Student: What is the target, and where does the binder sit?

Tutor: It is a nuclear transport factor 2 family protein from Eubacteriales. The site spans helix, strand and loop residues, mixing hydrophobic side chains with acidic ones. All structures and outcomes here are computed predictions, untested by experiment.

Student: The target sequence is: MDFRNTLELHLDSMKNKNLNKFISTVRLEDIILIMPNGTLIREKDKFLELHRSWFEDNDWSLNYEIINIEEASEMAYALININYNDCDEKGNIIKMNYFLNLIFRKYEGMWLLIYDQNTIYK

The binder is a nanobody, numbered sequentially like the target, and starts as: EVQLVESGGGLVQPGGSLRLSCAASGFTFSGWAMSWVRQAPGKGLEWIGRIDANGNTDYNPSLKSLVTISRDNSKNTLYLQMNSLRAEDTATYYCARLIFLGEGIDYWGQGTTVTVSS

The predicted pose of the binder on its target:
Amino acid sequence: MDFRNTLELHLDSMKNKNLNKFISTVRLEDIILIMPNGTLIREKDKFLELHRSWFEDNDWSLNYEIINIEEASEMAYALININYNDCDEKGNIIKMNYFLNLIFRKYEGMWLLIYDQNTIYK
Amino acid sequence: EVQLVESGGGLVQPGGSLRLSCAASGFTFSGWAMSWVRQAPGKGLEWIGRIDANGNTDYNPSLKSLVTISRDNSKNTLYLQMNSLRAEDTATYYCARLIFLGEGIDYWGQGTTVTVSS
Repeated sequence: MDFRNTLELHLDSMKNKNLNKFISTVRLEDIILIMPNGTLIREKDKFLELHRSWFEDNDWSLNYEIINIEEASEMAYALININYNDCDEKGNIIKMNYFLNLIFRKYEGMWLLIYDQNTIYK
Repeated sequence: EVQLVESGGGLVQPGGSLRLSCAASGFTFSGWAMSWVRQAPGKGLEWIGRIDANGNTDYNPSLKSLVTISRDNSKNTLYLQMNSLRAEDTATYYCARLIFLGEGIDYWGQGTTVTVSS
């Protein structure tokens, strides 16, 4: 699967809350995640538990727009704009925007995510 | 259904200490950042601090020396330790869950009342 298709599978899996498809694009042994609040996650089990918990929550949605892609032979990155919507227990809308920077590396012909950084903006 | 139930409030003398608990259910507690907020009688809400899924904390600077937030993910429980309590710490104390990717609060507990009085 080429890089563009892998990237779209990863992003669509997140949007659709499909954990199995999402983790199929991730190098769990090497993943580094920086969450929007600055929390650094480097442990496979914590990465899985956080995303499982997040995908089980039905109160949020997001839309994404790919801003830029650069692909080399063994590594690639993508910069994505995320518009995130959530709600509180009273139904009030909570909106957030952030930049998502994803770095993939090629492993035996497969592109797998190794770096996921989130930066909140207004 | 997400539920947050605070306990451990009560009457305490000035200079005393108190530990509040928050029992969480209806979600995967270990994956979520949590917060404590208080409201003194007739006053607005005052943020106390937060704790992320890894146990890292951030506190209101005015309260930092007086409070410690901790969590026990195996018991789905959030804690607030308060020391050297003063009359001005009399308030209702709320446990809160933060939205997954941000700082907004999406669920609140019912609160537990702490009264600091001789």

With leucine in place of the binder's Trp32, is predicted binding up, down or flat?

Tutor: Down. In CDR1, Trp32 hydrogen-bonds to the target's Ser53 and rests against its Asp57. With leucine, the binder has no reliable placement, perhaps because both the broad ring and its hydrogen-bond donor are gone. The starting design remains the incumbent, our best so far.

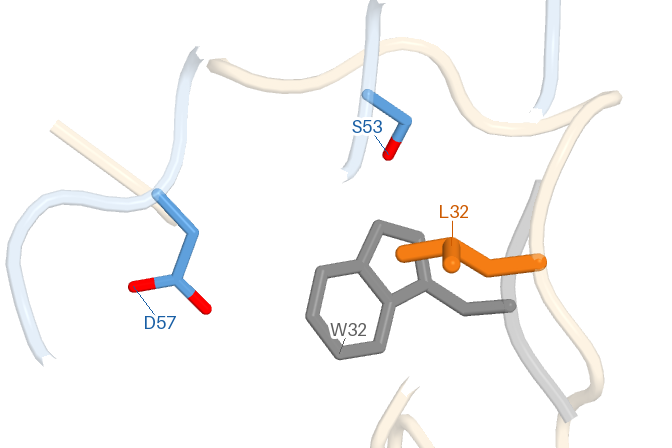
Leucine in place of Trp32 beside target Ser53 and Asp57, with the old side chain gray, the new one orange and target residues blue. Here and below, any dashes link polar atoms that lie close in one sampled model; some don't hold up in repeat predictions, and the text doesn't count them.

Student: Does the variant with valine in place of Ala53 show enhanced predicted affinity over the incumbent?

Tutor: Yes, enhanced. Ala53, in CDR2, only grazes the target's Lys46 and Leu50. Valine packs against that leucine and makes a backbone hydrogen bond to the lysine, so its branched side chain plausibly fills spare room. The binder's Asp52 also settles against target Thr39, while its Thr28 loses a backbone hydrogen bond to target Ser53. Valine is carried forward.

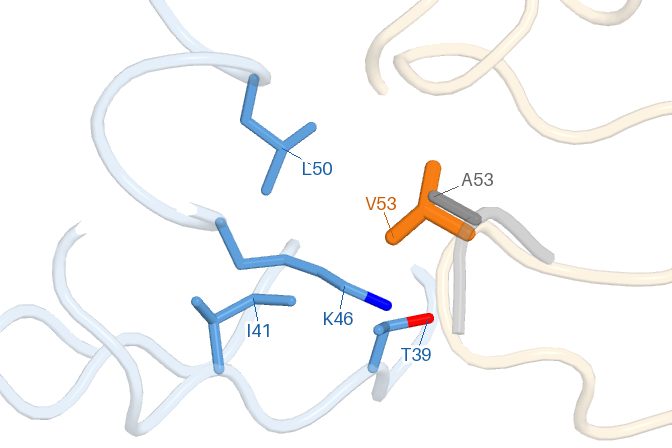
Valine in place of Ala53, with target Thr39, Ile41, Lys46 and Leu50.

Student: Is modelled binding worse or better with tyrosine in place of Asp106?

Tutor: Far worse. Asp106, in CDR3, sits near the like charges of target Asp57 and Asp86, and its backbone hydrogen-bonds to that of target Glu89. Tyrosine removes the charge, yet no dependable pose emerges. Its bulky ring may not fit where the backbones pair.

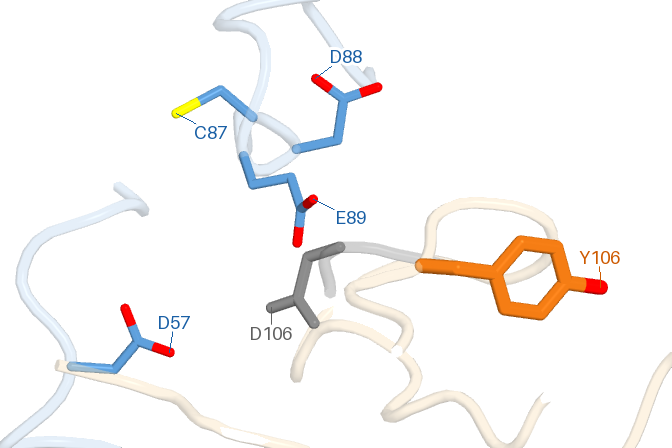
Tyrosine in place of Asp106, laid onto the earlier design's pose, with target Asp57, Cys87, Asp88 and Glu89.

Student: Take tyrosine in place of Ser30, arginine in place of Phe100 and phenylalanine in place of Leu101. Do they hurt predicted binding?

Tutor: Yes, they hurt it. In CDR1, Tyr30 keeps serine's hydrogen bond to target Glu49 and adds packing there. In CDR3, Arg100 still lies against target Leu50 and Trp54, and hydrogen-bonds to Ser53 and the Leu50 backbone, but loses Met35. Phe101 retains target Pro36 and Trp54 while giving up Tyr84, Met96 and Tyr98. The binder's Val53 also loses its hydrogen bond. Reduced hydrophobic contact may be the cost, though no single swap can be blamed.

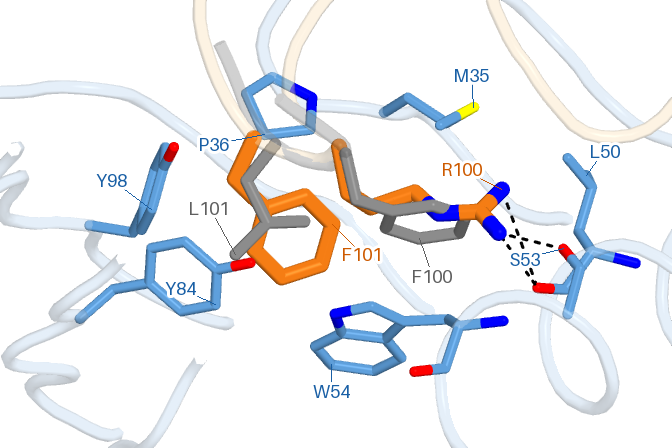
Phenylalanine in place of Leu101 and arginine in place of Phe100, with target residues including Met35, Pro36, Leu50 and Trp54.

Student: Up, down or flat: expected binding with lysine in place of Arg97?

Tutor: Sharply down. Arg97, in CDR3, forms a salt bridge with target Asp57. Lysine keeps the positive charge, but the binder's position becomes uncertain. The bridge may need arginine's longer reach or its flat guanidinium group.

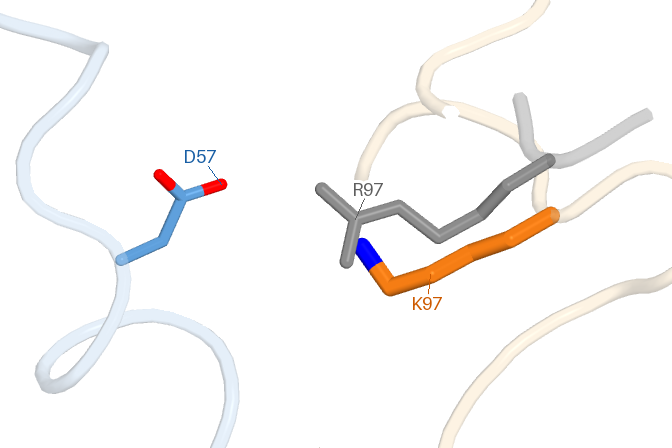
Lysine in place of Arg97, with target Asp57.

Student: Does glycine in place of Ile99 enhance computed affinity?

Tutor: No, it is greatly diminished. This CDR3 isoleucine leans on target Asp86 and Ile94, and the glycine variant finds no convincing pose. Glycine removes the side chain and frees the backbone, so both packing and loop shape could suffer.

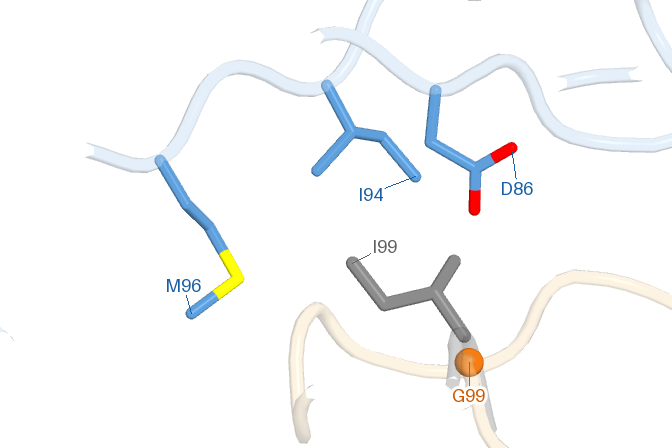
Glycine in place of Ile99, with target Asp86, Ile94 and Met96.

Student: Is predicted binding worse or better with tyrosine in place of Trp32, aspartate in place of Asn54 and glycine in place of Ile99?

Tutor: Far worse. In the incumbent, Trp32 touches target Asp57, Ile99 packs as before, and Asn54 in CDR2 hydrogen-bonds to target Lys46 and the Leu40 backbone. The variant cannot be placed with confidence. Gly99 alone already does great damage, so this says little about the other swaps.

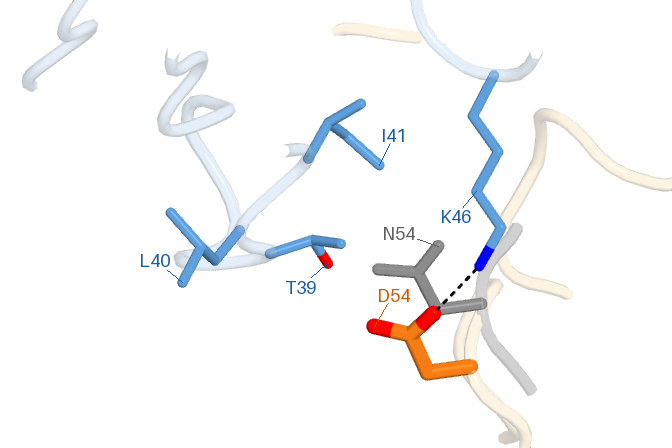
Aspartate in place of Asn54, with target Thr39, Leu40, Ile41 and Lys46.

Student: Does glycine in place of Phe100 hurt modelled binding?

Tutor: Yes, badly. The CDR3 ring lies on a hydrophobic patch formed by target Met35, Leu50 and Trp54. Without it, no trustworthy pose appears. Covering that patch probably anchors the loop, although glycine's flexibility may contribute to the loss.

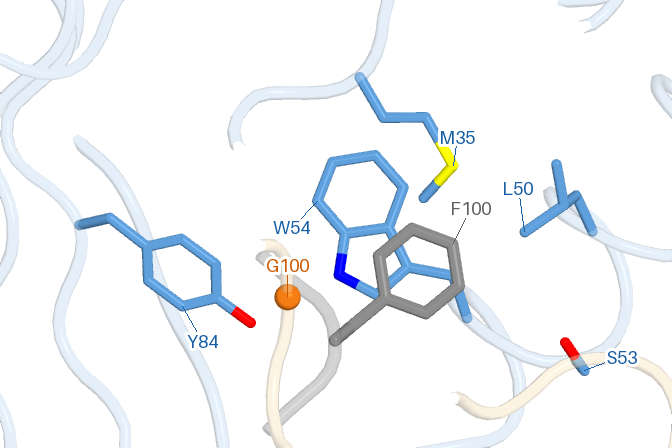
Glycine in place of Phe100, laid onto the earlier design's pose, with target Met35, Leu50, Ser53, Trp54 and Tyr84.

Student: With asparagine in place of Arg97, is predicted binding up, down or flat?

Tutor: Far down. Where arginine bridges to target Asp57, the short, neutral asparagine leaves the complex without a reliable arrangement. Taken with the lysine variant, this suggests that the position needs arginine's shape along with its charge.

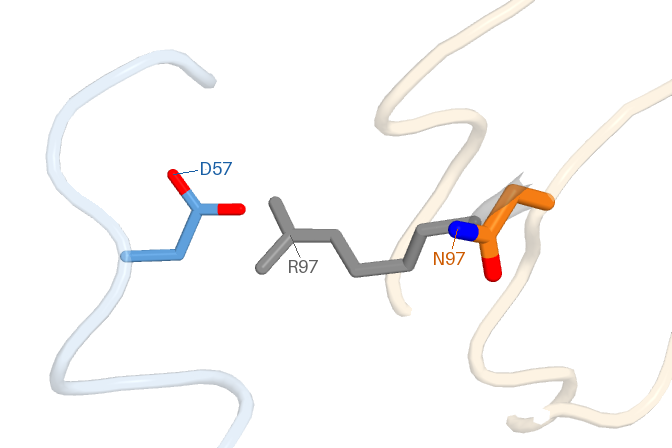
Asparagine in place of Arg97, with target Asp57.

Student: Does the variant with alanine in place of Gly31 show enhanced predicted affinity?

Tutor: Yes, greatly enhanced. Gly31, in CDR1, hardly reaches target Leu50 and Ser53, whereas alanine packs against Leu50. The binder's Ser30 gains a backbone hydrogen bond to target Lys46, and its Trp32 gains a hydrogen bond to target Ser53. Its Val53 trades the bond to Lys46 for packing, and its Thr28 loses its packing on Ser53. The added methyl may fill a small gap and steady the loop. Ala31 joins Val53 in the incumbent.

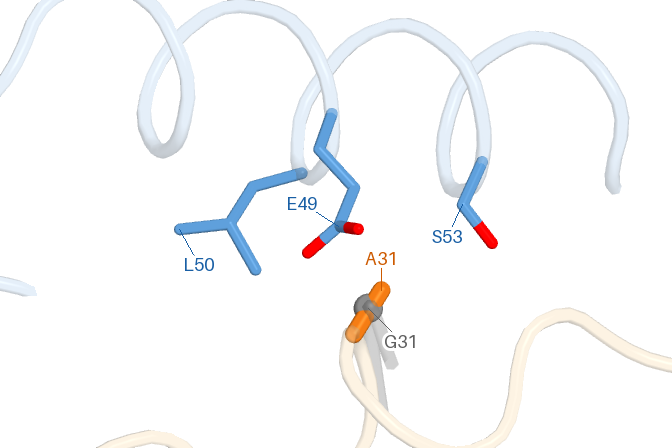
Alanine in place of Gly31, with target Glu49, Leu50 and Ser53.

Student: Is expected binding worse or better with asparagine in place of Leu101, aspartate in place of Gly104 and lysine in place of Asp106?

Tutor: Better. All are in CDR3. Where Asp106 faced like charges, Lys106 forms salt bridges with target Asp57, Asp59 and Asp86, touches Cys87 and keeps the backbone bond to Glu89. Asp104 meets target Ile94, where glycine had no consistent contact. Asn101 keeps only target Pro36 from leucine's broad packing, and the binder's Trp32 and Ile99 let go of target Asp57 and Asp86, respectively. The charge reversal could plausibly outweigh these losses, but no variant isolates it. All three swaps are carried forward.

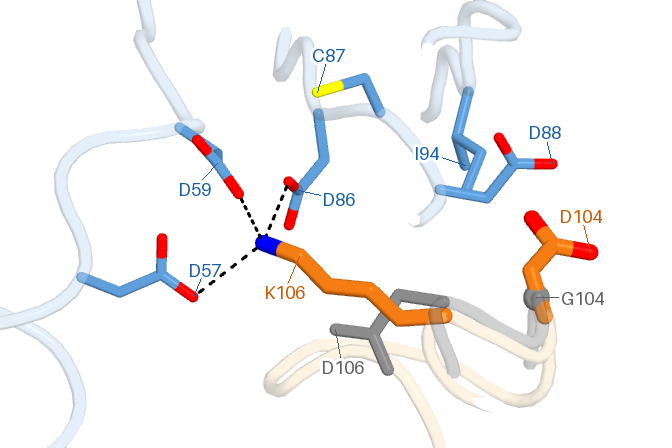
Lysine in place of Asp106 and aspartate in place of Gly104, with target residues including Asp57, Asp59, Asp86 and Ile94.

Student: Do tyrosine in place of Trp32, aspartate in place of Asn56 and glutamate in place of Asp104 hurt computed binding?

Tutor: No, it is essentially unchanged. Tyr32 only brushes target Ser53 and Trp54, which tryptophan packed against. Position 56, in CDR2, makes no lasting contact either way, and Glu104 stays on target Ile94. The binder's Arg97 loses its salt bridge, while its Thr28, Asn101 and Lys106 gain contacts with target Ser53, Tyr84 and Asp88, respectively. Gains may offset losses, and Arg97 may matter for more than its bridge. The incumbent stays.

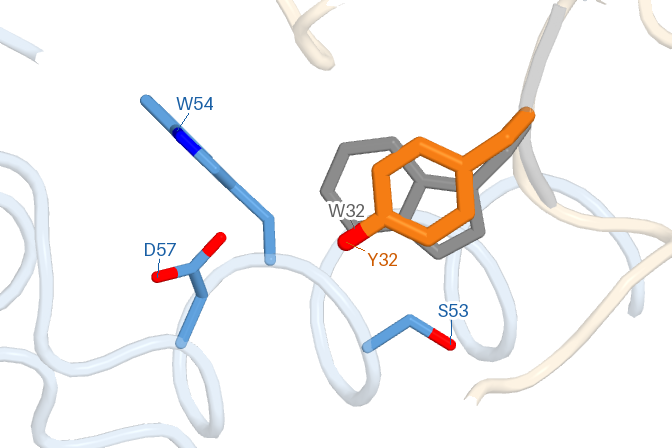
Tyrosine in place of Trp32, with target Ser53, Trp54 and Asp57.

Student: Up, down or flat: predicted binding with only glutamate in place of Asp104?

Tutor: Flat. Either acid rests against target Ile94, and the binder's Ile99 regains contact with target Asp86. The extra methylene seems to matter little, and Asp104 is kept.

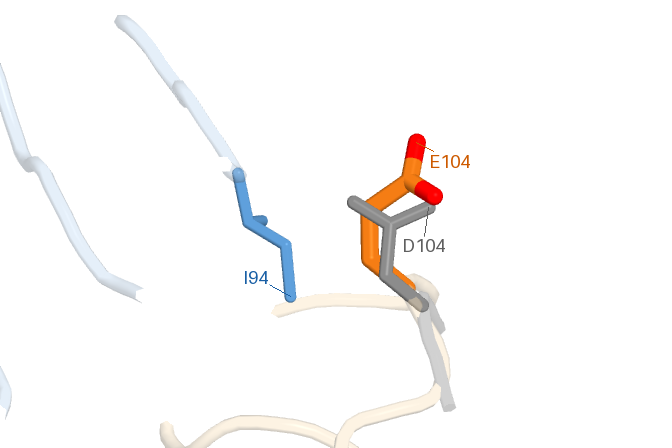
Glutamate in place of Asp104, with target Ile94.

Student: Does isoleucine in place of Gly102 enhance modelled affinity over the incumbent?

Tutor: No, it is diminished. This CDR3 glycine skims target Met96, and isoleucine merely skims Asn37 instead. The binder's Phe100 gains contacts with target Pro36 and Asn37, and its Asn54 bonds to target Lys46. However, its Ala31 and Val53 both leave target Leu50, and its Ser30 loses the bond to Lys46. The added bulk may shift the binder away from the helix.

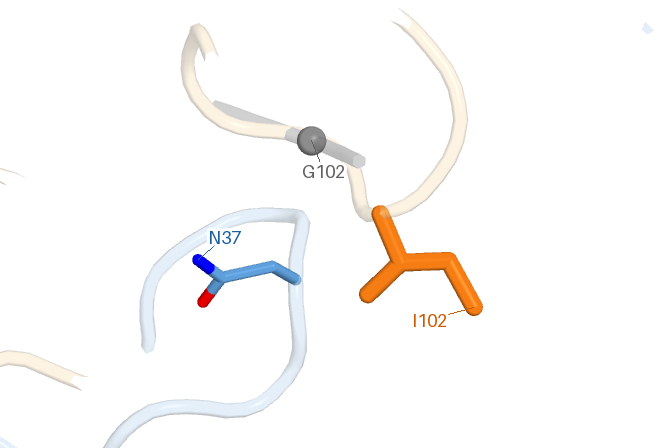
Isoleucine in place of Gly102 near target Asn37, with the old binder laid onto the new pose.

Student: Is predicted binding worse or better with tyrosine in place of Ala31, glutamine in place of Asp52 and phenylalanine in place of Asn101?

Tutor: Far worse. Tyr31 adds target Lys46 to alanine's contacts with Glu49 and Leu50, and Phe101 reaches beyond target Pro36 to Trp54 and Asn118. But Gln52, in CDR2, loses aspartate's hydrogen bond to target Thr39, and the binder's Ser30 and Trp32 lose their hydrogen bonds too. Larger side chains may disrupt the polar fit, though their separate effects are unknown.

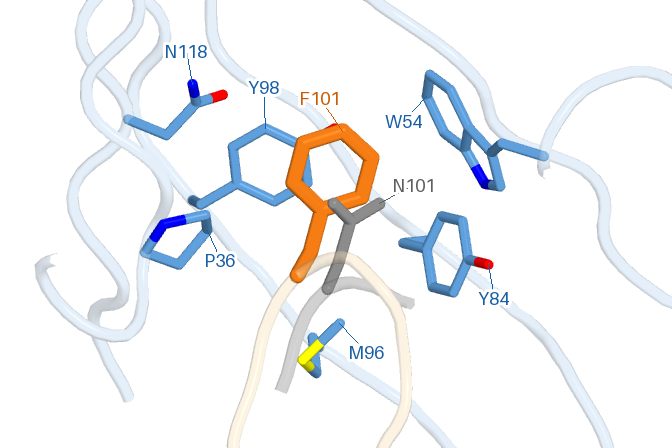
Phenylalanine in place of Asn101, with target residues including Pro36, Trp54 and Asn118.

Student: Does lysine in place of Phe100 hurt expected binding?

Tutor: Yes, it hurts. Lysine keeps contact with target Trp54 and hydrogen-bonds to Ser53, but gives up Met35 and Leu50. The binder's Trp32 loses its own bond to that serine, and its Lys106 leaves target Cys87. A charged, flexible chain seems a poor substitute for a ring on this hydrophobic patch.

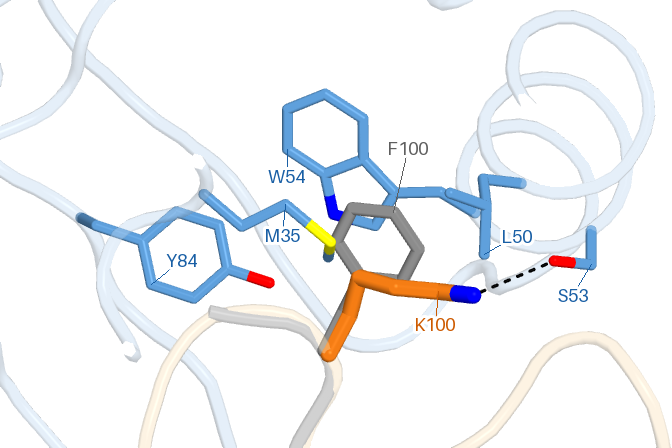
Lysine in place of Phe100, with target Met35, Leu50, Ser53, Trp54 and Tyr84.

Student: Which design ranks best overall?

Tutor: The incumbent carrying Ala31, Val53, Asn101, Asp104 and Lys106. It is predicted to bind far better than the start, with a confidently modelled interface. Its sequence is: EVQLVESGGGLVQPGGSLRLSCAASGFTFSAWAMSWVRQAPGKGLEWIGRIDVNGNTDYNPSLKSLVTISRDNSKNTLYLQMNSLRAEDTATYYCARLIFNGEDIKYWGQGTTVTVSS

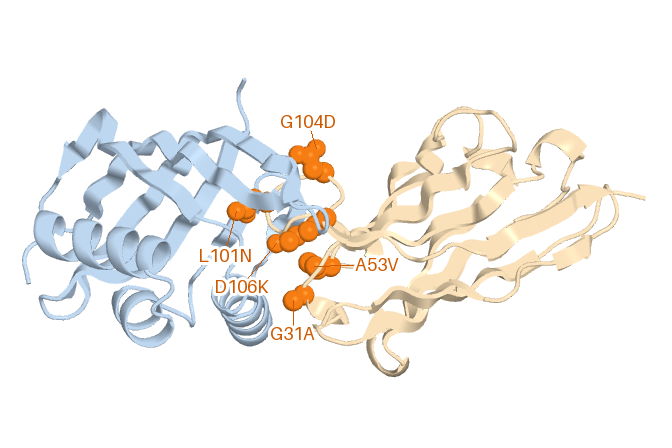
The whole final complex, with the target pale blue, the binder pale orange and side chains that differ from the start as orange spheres.

Student: What does this target want from a binder?

Tutor: The predictions favor a CDR3 with phenylalanine at 100 over the target's Met35, Leu50 and Trp54, isoleucine at 99 against its Ile94, and arginine at 97 facing its Asp57. They also favor lysine at 106 among the target's aspartates, though only tested together with Asn101 and Asp104. Either acid serves at binder position 104.

Around the target's Leu50, they favor small hydrophobic side chains on the binder, alanine at 31 and valine at 53, with hydrogen bonds from its Ser30, Trp32, Asp52 and Asn54 preserved. Position 32 appears to prefer an aromatic ring, since tyrosine is tolerated in one combination.

On the binder, they argue against glycine at 99 or 100, positive charge at 100, lysine or asparagine at 97, leucine at 32, isoleucine at 102 and tyrosine at 106. Added bulk looks useful where it fills a gap and leaves the surrounding fit largely intact.